# Mutational analysis of a nanobody against a DUF3006 protein

The nanobody studied here covers a largely acidic surface of strands and adjoining loops on the DUF3006 domain-containing protein of *Psychrobacillus vulpis*. Every structure and effect on binding described below is a computational prediction, presumably a fair estimate but never measured.

Target sequence: MRKERSLVKWSKYTIDQFDKEIAVLLKYPEETEKLLLPRSQFNDTFQEGDIVHICKQNETYEIRQLKEETQHQKEKIQNLIEELKKNGGARHL

Starting nanobody: QVQLVESGGGLVQAEGSLRLSCLVSGDVDFSRMIGWYRQAPGKQREFVARITRDDRINYADSVRGRFTISKDNSKKTLYLQMGSLQPEDTAVYYCRLRSGETYWGQGTQVTVSS

Computed backbone of the complex, before any changes:
């Protein structure tokens, strides 16, 4: 099957640094390839260390946060809490 | 001068465990962004795990669920607890601190025999 502009390639990048005008991104997971984007493409919810998805479309870049990484951590913590409640009974519901 | 010194590497059998340490010394903000990277023979270096400001933690997909990163701010020491080790985890492991500048350690060898 031949697919043209319907195939969108998303790549993971780590936000390594925010400078005044520039965001420095490193291609995940090797982090040996840099991508420089305008700082203005990132709102206040992005932080250094975040892993994001980036897609290049027609000379522009689309950026999405990877909530999946954060959610996985939250689920691990929630599962631990549920196990503790089960072992300790209904102590302080 | 800022120094990062890794330790705890060695030879271990598959399914075994190791704990790596990275001691950070010098006048630097240890609480910024610090993490582990590794480089296997013939491969590019790759990200393993990091702790950022506000204690957020990221893991590479290949180690999630097997490795645990932690730190002790009072000792300025970063740790990596590695469990369920496999031969593909064989690499030199490096500590990296991003604090105004980027600092690297010299690495510690981890070898996992099958």
């Amino acid at each position: 099957m031949r697919k043209e502009r319907s195939l969108v390639k998303w790549s993971k990048y780590t936000i390594d640094q925010f400078d005044k005008e520039i965001a420095v991104l490193l291609k995940y997971p090797e982090e040996t390839e840099k991508l420089l984007l305008p700082r203005s493409q990132f709102n206040d919810t992005f932080q250094e260390g975040d892993i994001v998805h980036i897609c290049k479309q027609n000379e522009t870049y689309e950026i999405r946060q990877l909530k999946e990484e954060t959610q996985h951590q939250k689920e691990k913590i929630q599962n631990l809490i549920e196990e503790l409640k089960k072992n300790g009974g209904a102590r302080h519901l | 001068q800022v120094q990062l010194v890794e330790s705890g590497g060695g030879l271990v059998q598959a399914e075994g465990s190791l704990r790596l340490s990275c001691l950070v010394s010098g006048d630097v903000d240890f609480s910024r962004m610090i993490g582990w990277y590794r480089q296997a023979p013939g491969k590019q270096r790759e990200f393993v795990a990091r702790i950022t400001r506000d204690d957020r933690i990221n893991y590479a997909d290949s180690v999630r669920g097997r490795f645990t990163i932690s730190k002790d701010n009072s000792k300025k020491t970063l740790y990596l607890q590695m469990g369920s080790l496999q031969p593909e985890d064989t690499a030199v492991y490096y500590c990296r601190l991003r604090s105004g500048e980027t600092y690297w350690g010299q690495g510690t060898q981890v070898t996992v025999s099958s």

Numbering is sequential along each chain and follows no antibody scheme. Residues belong to the nanobody unless assigned to the target. Each mutant is made from and compared with the parent, the best design so far, and its mutations are carried forward only where stated.

## 1. Arg32Leu, Arg56Thr and Ile57Leu

In CDR1, Arg32 forms a salt bridge with target Glu48. In CDR2, Arg56 pairs with target Asp50 and hydrogen-bonds to target Gln47, while Ile57 has no stable contact. Replacing all three is predicted to be damaging. No reliable complex emerges, perhaps because two salt bridges are removed at once.

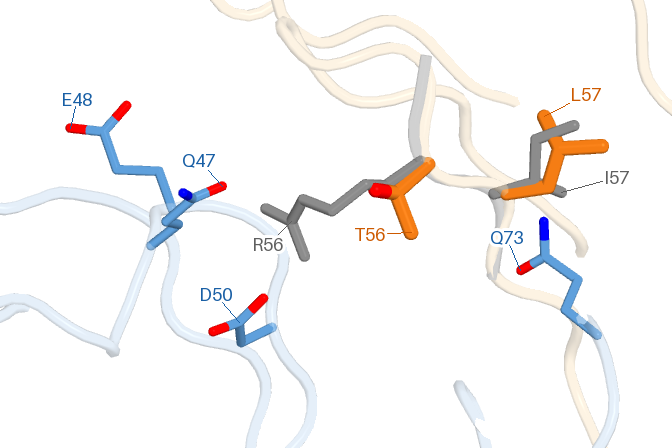
Arg56Thr and Ile57Leu overlaid on the parent's pose near target Gln47, Glu48 and Asp50, with old side chains gray, new ones orange and target residues blue. Here and below, any dashes link polar atoms that lie close in one sampled model; the description keeps to bonds found in a majority of the models.

## 2. Arg50Val and Asp54Gly

Arg50 of CDR2 rests against target Thr14 and forms a salt bridge with target Glu31, whereas Asp54 has no consistent partner. The pair of mutations is predicted to be severely damaging, and the nanobody cannot be placed with confidence. Loss of the arginine is the likelier cause, although the glycine may also loosen the loop.

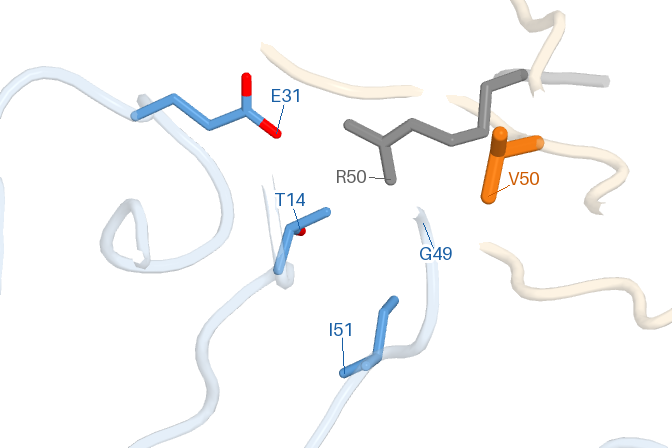
Arg50Val beside target Thr14, Glu31, Gly49 and Ile51.

## 3. Arg50Trp

Here Arg50 alone changes, exchanging the side chain that meets target Thr14 and Glu31 for a large aromatic one. The prediction is again strongly damaging, with no dependable binding mode. Bulk apparently cannot substitute for arginine's charge and flexible reach.

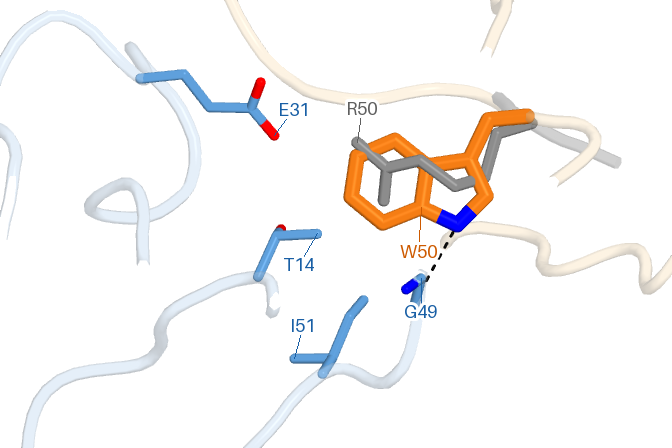
Arg50Trp beside target Thr14, Glu31, Gly49 and Ile51.

## 4. Arg98Thr

Arg98 in CDR3 forms a salt bridge with target Asp16 and a hydrogen bond with target Gln17. Threonine is predicted to be tolerated, with no clear change, so the parent stays. The nanobody shifts and Arg50 leaves target Thr14, but Thr98 touches both former partners and hydrogen-bonds to target Asp16. These contacts may compensate for the missing charge.

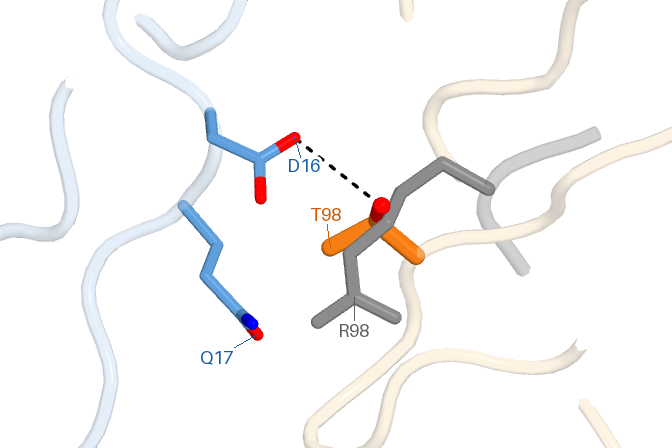
Arg98Thr with target Asp16 and Gln17.

## 5. Asp54Ser and Asn58His

Within CDR2, Asp54 lacks a stable contact and Asn58 only grazes target Gly49 and Ile51. Their replacement is predicted to be advantageous, and this mutant becomes the parent.

In a shifted pose, Ser54 hydrogen-bonds to target Gln47, while His58 hydrogen-bonds to target Asp50 and lies against target Ile51. Arg50 gains a bond to the backbone of target Gly49, and framework Phe47 trades target Glu31 for target Ile51. The ring plausibly fills unused space, and removing a carboxylate may ease repulsion from the acidic surface.

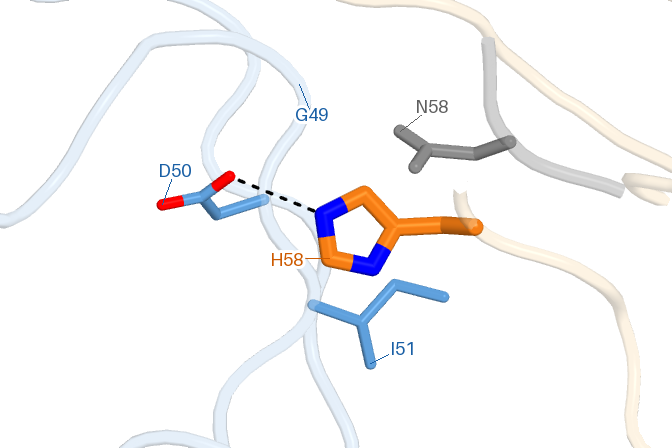
Asn58His with target Gly49, Asp50 and Ile51.

## 6. Thr52Ala, Arg53Asn and Glu101Gly

Thr52 hydrogen-bonds to target Gln47 and touches target Gly49; neither Arg53 nor Glu101 of CDR3 engages the target steadily. Together the mutations are predicted to be advantageous, and all three are carried forward.

Ala52 sits against target Gly49 and Asp50, and Asn53 forms hydrogen bonds with target Glu48, one of them between backbones. Ser54 redirects its hydrogen bond to target Asp50, while Gly101 has no lasting contact. A smaller residue at 52 may let CDR2 settle closer, though no single mutation can be credited.

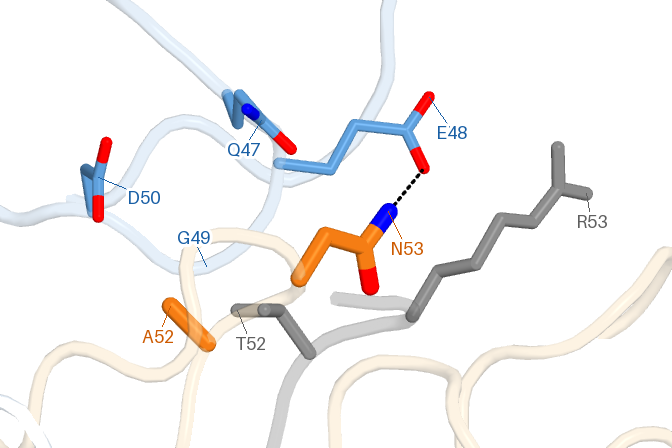
Thr52Ala and Arg53Asn along target Gln47, Glu48, Gly49 and Asp50.

## 7. His58Asn

His58 now hydrogen-bonds to target Asp50 and the backbone of target Ile51, packing against both and against target Glu68. Reversion is predicted to be highly damaging. Asn58 still touches target Ile51 and bonds to the backbone of target Gly49, but misses target Asp50, and Met33, Phe47 and Arg50 each lose a packing contact. Histidine therefore seems to help seat the wider interface.

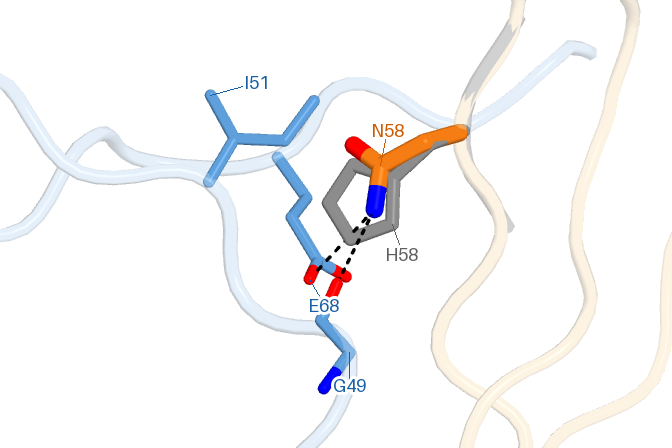
His58Asn near target Gly49, Ile51 and Glu68, with the parent overlaid on the mutant's pose.

## 8. Ile51Gly and Asn53Ala

The nanobody's Ile51 merely brushes target Gln71, whereas Asn53 is hydrogen-bonded to target Glu48. Shortening both is predicted to be damaging. The pose moves, Gly51 has no stable partner, and Ala53 only skims target Gln47. The lost bonds may account for this, as may a less well supported CDR2.

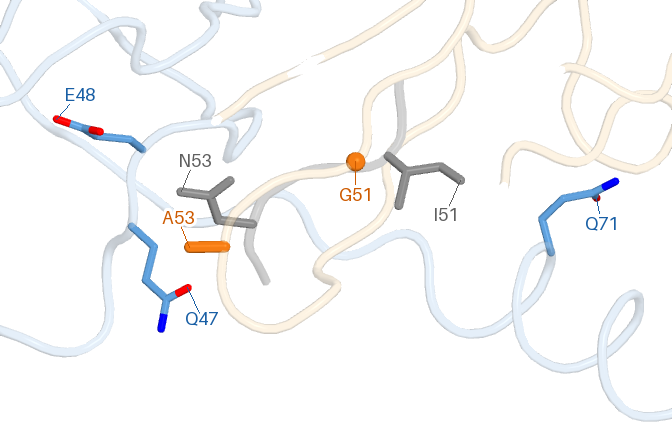
Asn53Ala and Ile51Gly with target Gln47, Glu48 and Gln71.

## 9. Asp55Asn, Arg56Tyr and Arg98His

Asp55 contacts target Thr70, Gln71 and His72. Arg56 pairs with target Asp50, bonds to the backbone of target Thr45 and touches target Glu68, while Arg98 engages target Asp16 and Gln17. A severely damaging effect is predicted, and the orientation becomes uncertain. Because position 98 accepts threonine in an earlier parent, suspicion falls more on CDR2, although histidine need not behave like threonine.

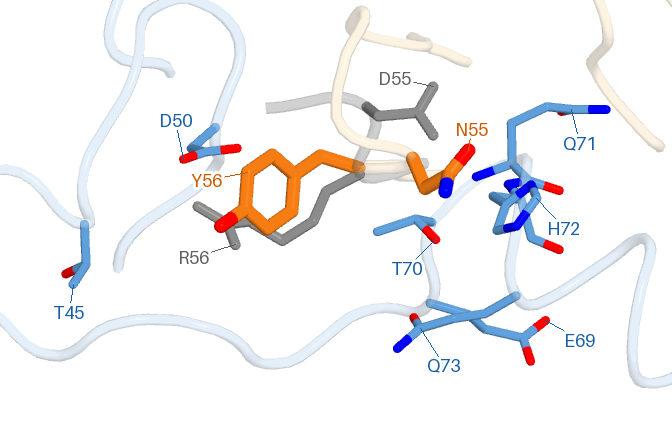
Arg56Tyr and Asp55Asn overlaid on the parent's pose near target Thr45, Asp50, Thr70, Gln71 and His72.

## 10. Ser54Glu and Arg56Asp

Ser54 and Arg56 converge on target Asp50, through a hydrogen bond and a salt bridge respectively. Making both acidic is predicted to be very damaging. No convincing complex forms, probably because two carboxylates would now face a third.

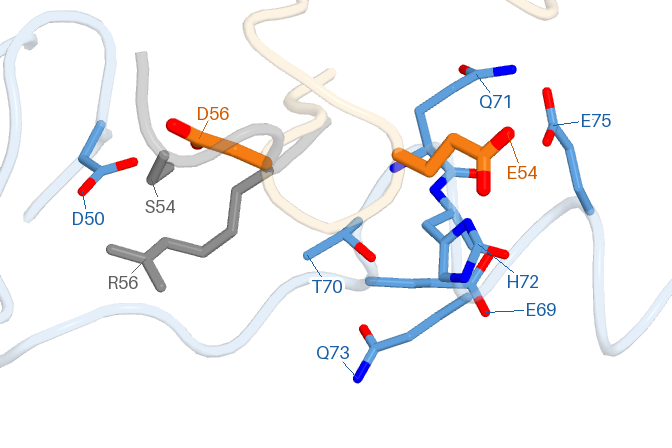
Arg56Asp and Ser54Glu overlaid on the parent's pose near target Asp50, Glu69 and Glu75.

## 11. Ile57Asn

Ile57 shares a backbone hydrogen bond with target Glu69 and leans on target Gln71. Asparagine is predicted to be advantageous here, giving a new parent. Yet Asn57 has no persistent target contact, and Asp55 loses its backbone-to-backbone bond with target Gln71. The contacts do not explain the gain.

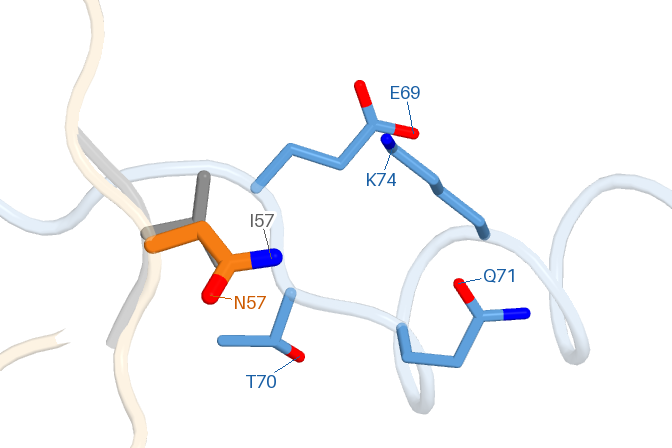
Ile57Asn with target Glu69, Thr70, Gln71 and Lys74.

## 12. Arg50Thr, Ala52Leu and His58Tyr

Arg50 links target Thr14, Glu31 and Gly49, while Ala52 and His58 together cover target Gly49, Asp50 and Ile51. This combination is predicted to be strongly damaging and yields no trustworthy pose. Removing a salt bridge and crowding two close-fitting positions could each contribute.

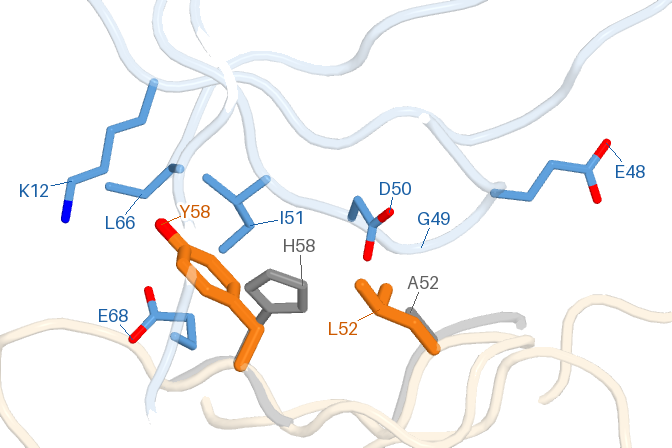
His58Tyr and Ala52Leu overlaid on the parent's pose near target Gly49, Asp50 and Ile51.

## 13. Arg56Trp

Arg56 spans the backbone of target Thr45 and the carboxylate of target Asp50. On its own, tryptophan is predicted to be severely damaging, leaving the binding mode unresolved. The rigid, neutral indole cannot form the salt bridge and may also fit poorly.

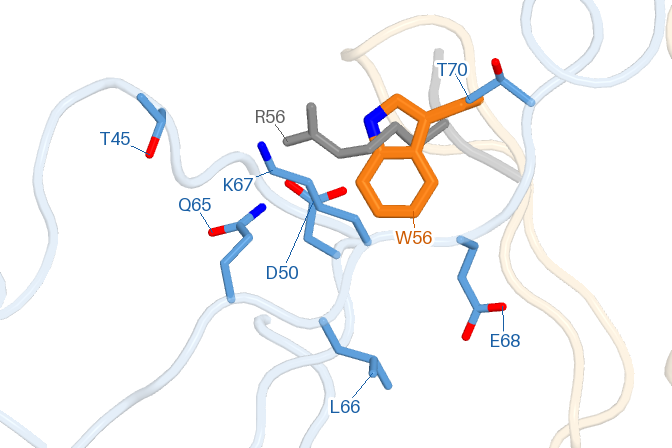
Arg56Trp overlaid on the parent's pose near target Thr45, Asp50 and Gln65.

## 14. Ser54Gly, Arg56Asn and Tyr59Phe

Ser54 touches target Gln47 and, like Arg56, binds target Asp50; Tyr59 has no regular partner. The predicted effect is highly damaging. Gly54 loses contact, Asn56 hydrogen-bonds to target Asp50 and the backbone of target Glu48, and the Phe59 backbone bonds to target Tyr28. Neutral hydrogen bonds seem a poor replacement for the salt bridge, though the other two mutations may share responsibility.

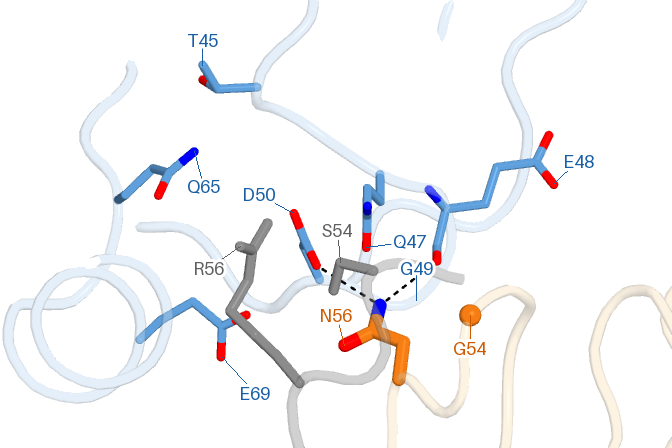
Arg56Asn and Ser54Gly with target Thr45, Gln47, Glu48 and Asp50.

## 15. Arg56His

A shorter, mostly neutral side chain replaces the arginine that holds target Thr45 and Asp50. This is predicted to be very damaging. His56 lies against target Lys74 instead, and as the nanobody shifts, framework Gln44 and Phe47 lose contact with target Glu30 and Ile51 respectively. The site appears to need both length and positive charge.

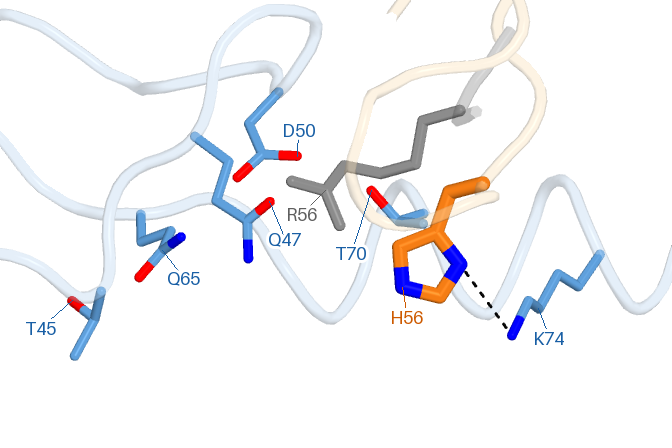
Arg56His with target Thr45, Asp50 and Lys74.

## 16. His58Asn

This reversion recurs in the parent carrying Asn57, where His58 bonds to target Asp50 and touches target Ile51. Once more it is predicted to be strongly damaging. Asn58 bonds to the backbone of target Gly49 instead, Ala52 parts from target Asp50, and Arg56 loses target Thr45. In both backgrounds, histidine appears to support its neighbours' contacts.

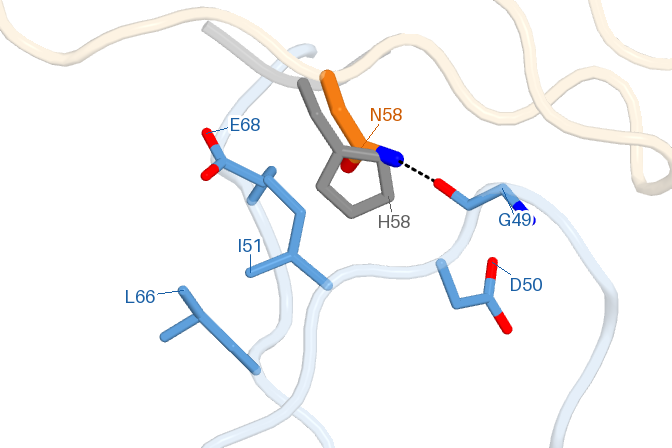
His58Asn with target Gly49, Asp50 and Ile51.

## 17. Ala52Thr and Tyr59Asp

Ala52 fits against target Gly49 and Asp50, while Tyr59 makes no sustained contact. Changing the two is predicted to be severely damaging. Thr52 only grazes target Glu48 and Gly49, Asp59 finds no partner, and Asn53 loses its bonds to target Glu48. The branched threonine may hold the loop away, although the added negative charge could also matter.

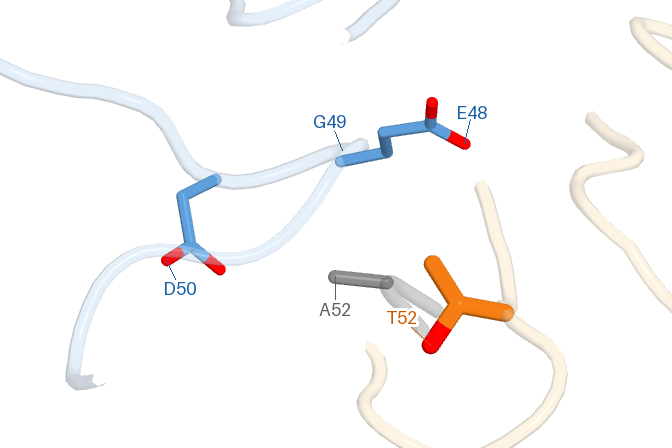
Ala52Thr with target Glu48, Gly49 and Asp50.

## 18. Ala52Val, Ser54Asp and Asn57Ile

Ala52 and Ser54 both meet target Asp50, and Asn57 has no stable contact. Jointly the mutations are predicted to be highly damaging. In the shifted complex, Val52 scarcely reaches target Glu48 and Gly49, Met33 loses both, and neither Asp54 nor Ile57 engages. Crowding at 52 and repulsion at 54 are plausible causes, alongside reversal of the favourable mutation at 57.

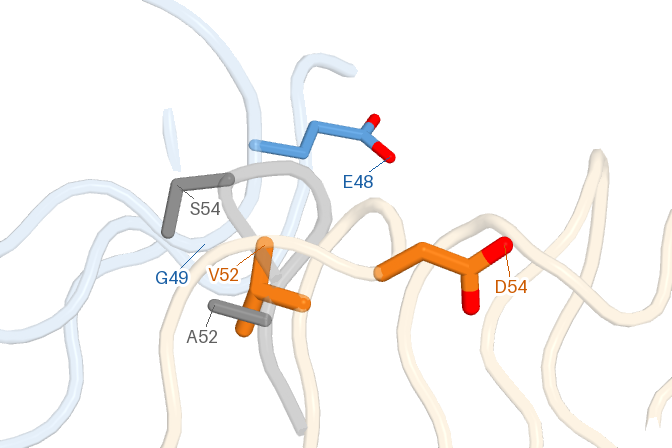
Ala52Val and Ser54Asp near target Glu48 and Gly49, with the parent overlaid on the mutant's pose.

## 19. Arg50His, Ala52Thr and Tyr59Gly

Arg50 pairs with target Glu31 and hydrogen-bonds to target Thr14 and Gly49. Ala52 rests on target Gly49 and Asp50, and Tyr59 has no steady partner. The mutations are predicted to be very damaging, and no reliable placement results. This agrees with the other mutants that remove Arg50 or enlarge Ala52, without isolating a cause.

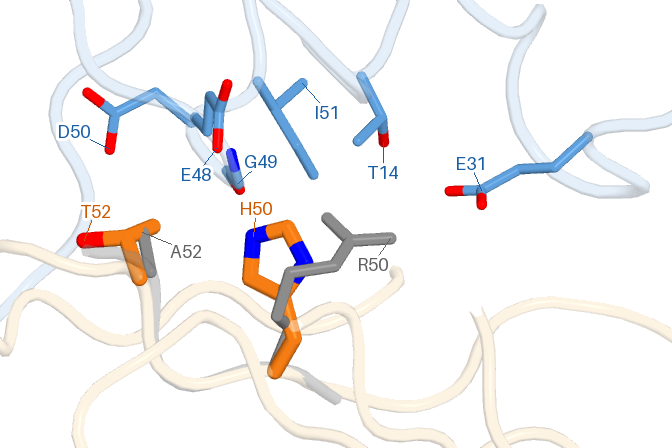
Arg50His and Ala52Thr overlaid on the parent's pose near target Thr14, Glu31, Gly49 and Asp50.

## The resulting design and the target's preferences

The best design is mutant 11, which is predicted to bind far better than the starting nanobody. It carries Thr52Ala, Arg53Asn, Asp54Ser, Ile57Asn, Asn58His and Glu101Gly.

Final sequence: QVQLVESGGGLVQAEGSLRLSCLVSGDVDFSRMIGWYRQAPGKQREFVARIANSDRNHYADSVRGRFTISKDNSKKTLYLQMGSLQPEDTAVYYCRLRSGGTYWGQGTQVTVSS

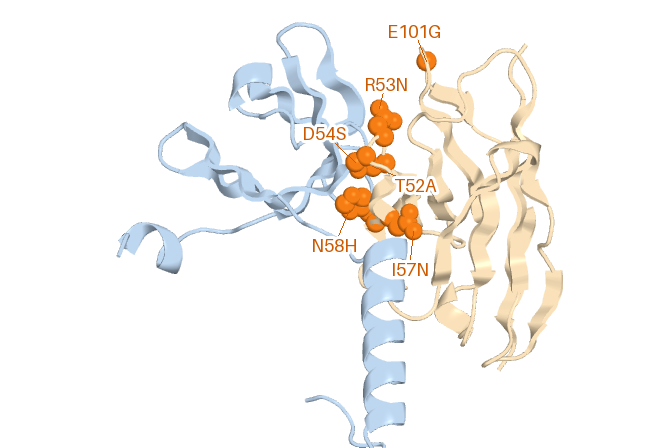
The final complex, with the target pale blue, the nanobody pale orange and side chains that differ from the start as orange spheres.

The predictions favour a CDR2 fitted closely along target Gln47 to Ile51. Single mutations support three positions most directly: Arg50 facing target Glu31, Arg56 facing target Asp50, and His58 against target Asp50 and Ile51. Combined mutations suggest a small residue at 52 and neutral hydrogen-bonding residues at 53 and 54. Asparagine is preferred to isoleucine at 57, for reasons that remain unclear.

Around this core, Arg32 pairs with target Glu48, Arg96 and Arg98 with target Asp16, and Asp61 with target Lys12, while framework Tyr37, Gln44 and Phe47 cover the target loop from Tyr28 to Glu31. Of these positions only 98 is varied alone, and it accepts threonine. The predictions argue against replacing Arg50 or Arg56, shortening His58 to asparagine and, less directly, adding bulk at 52 or placing acidic side chains near target Asp50.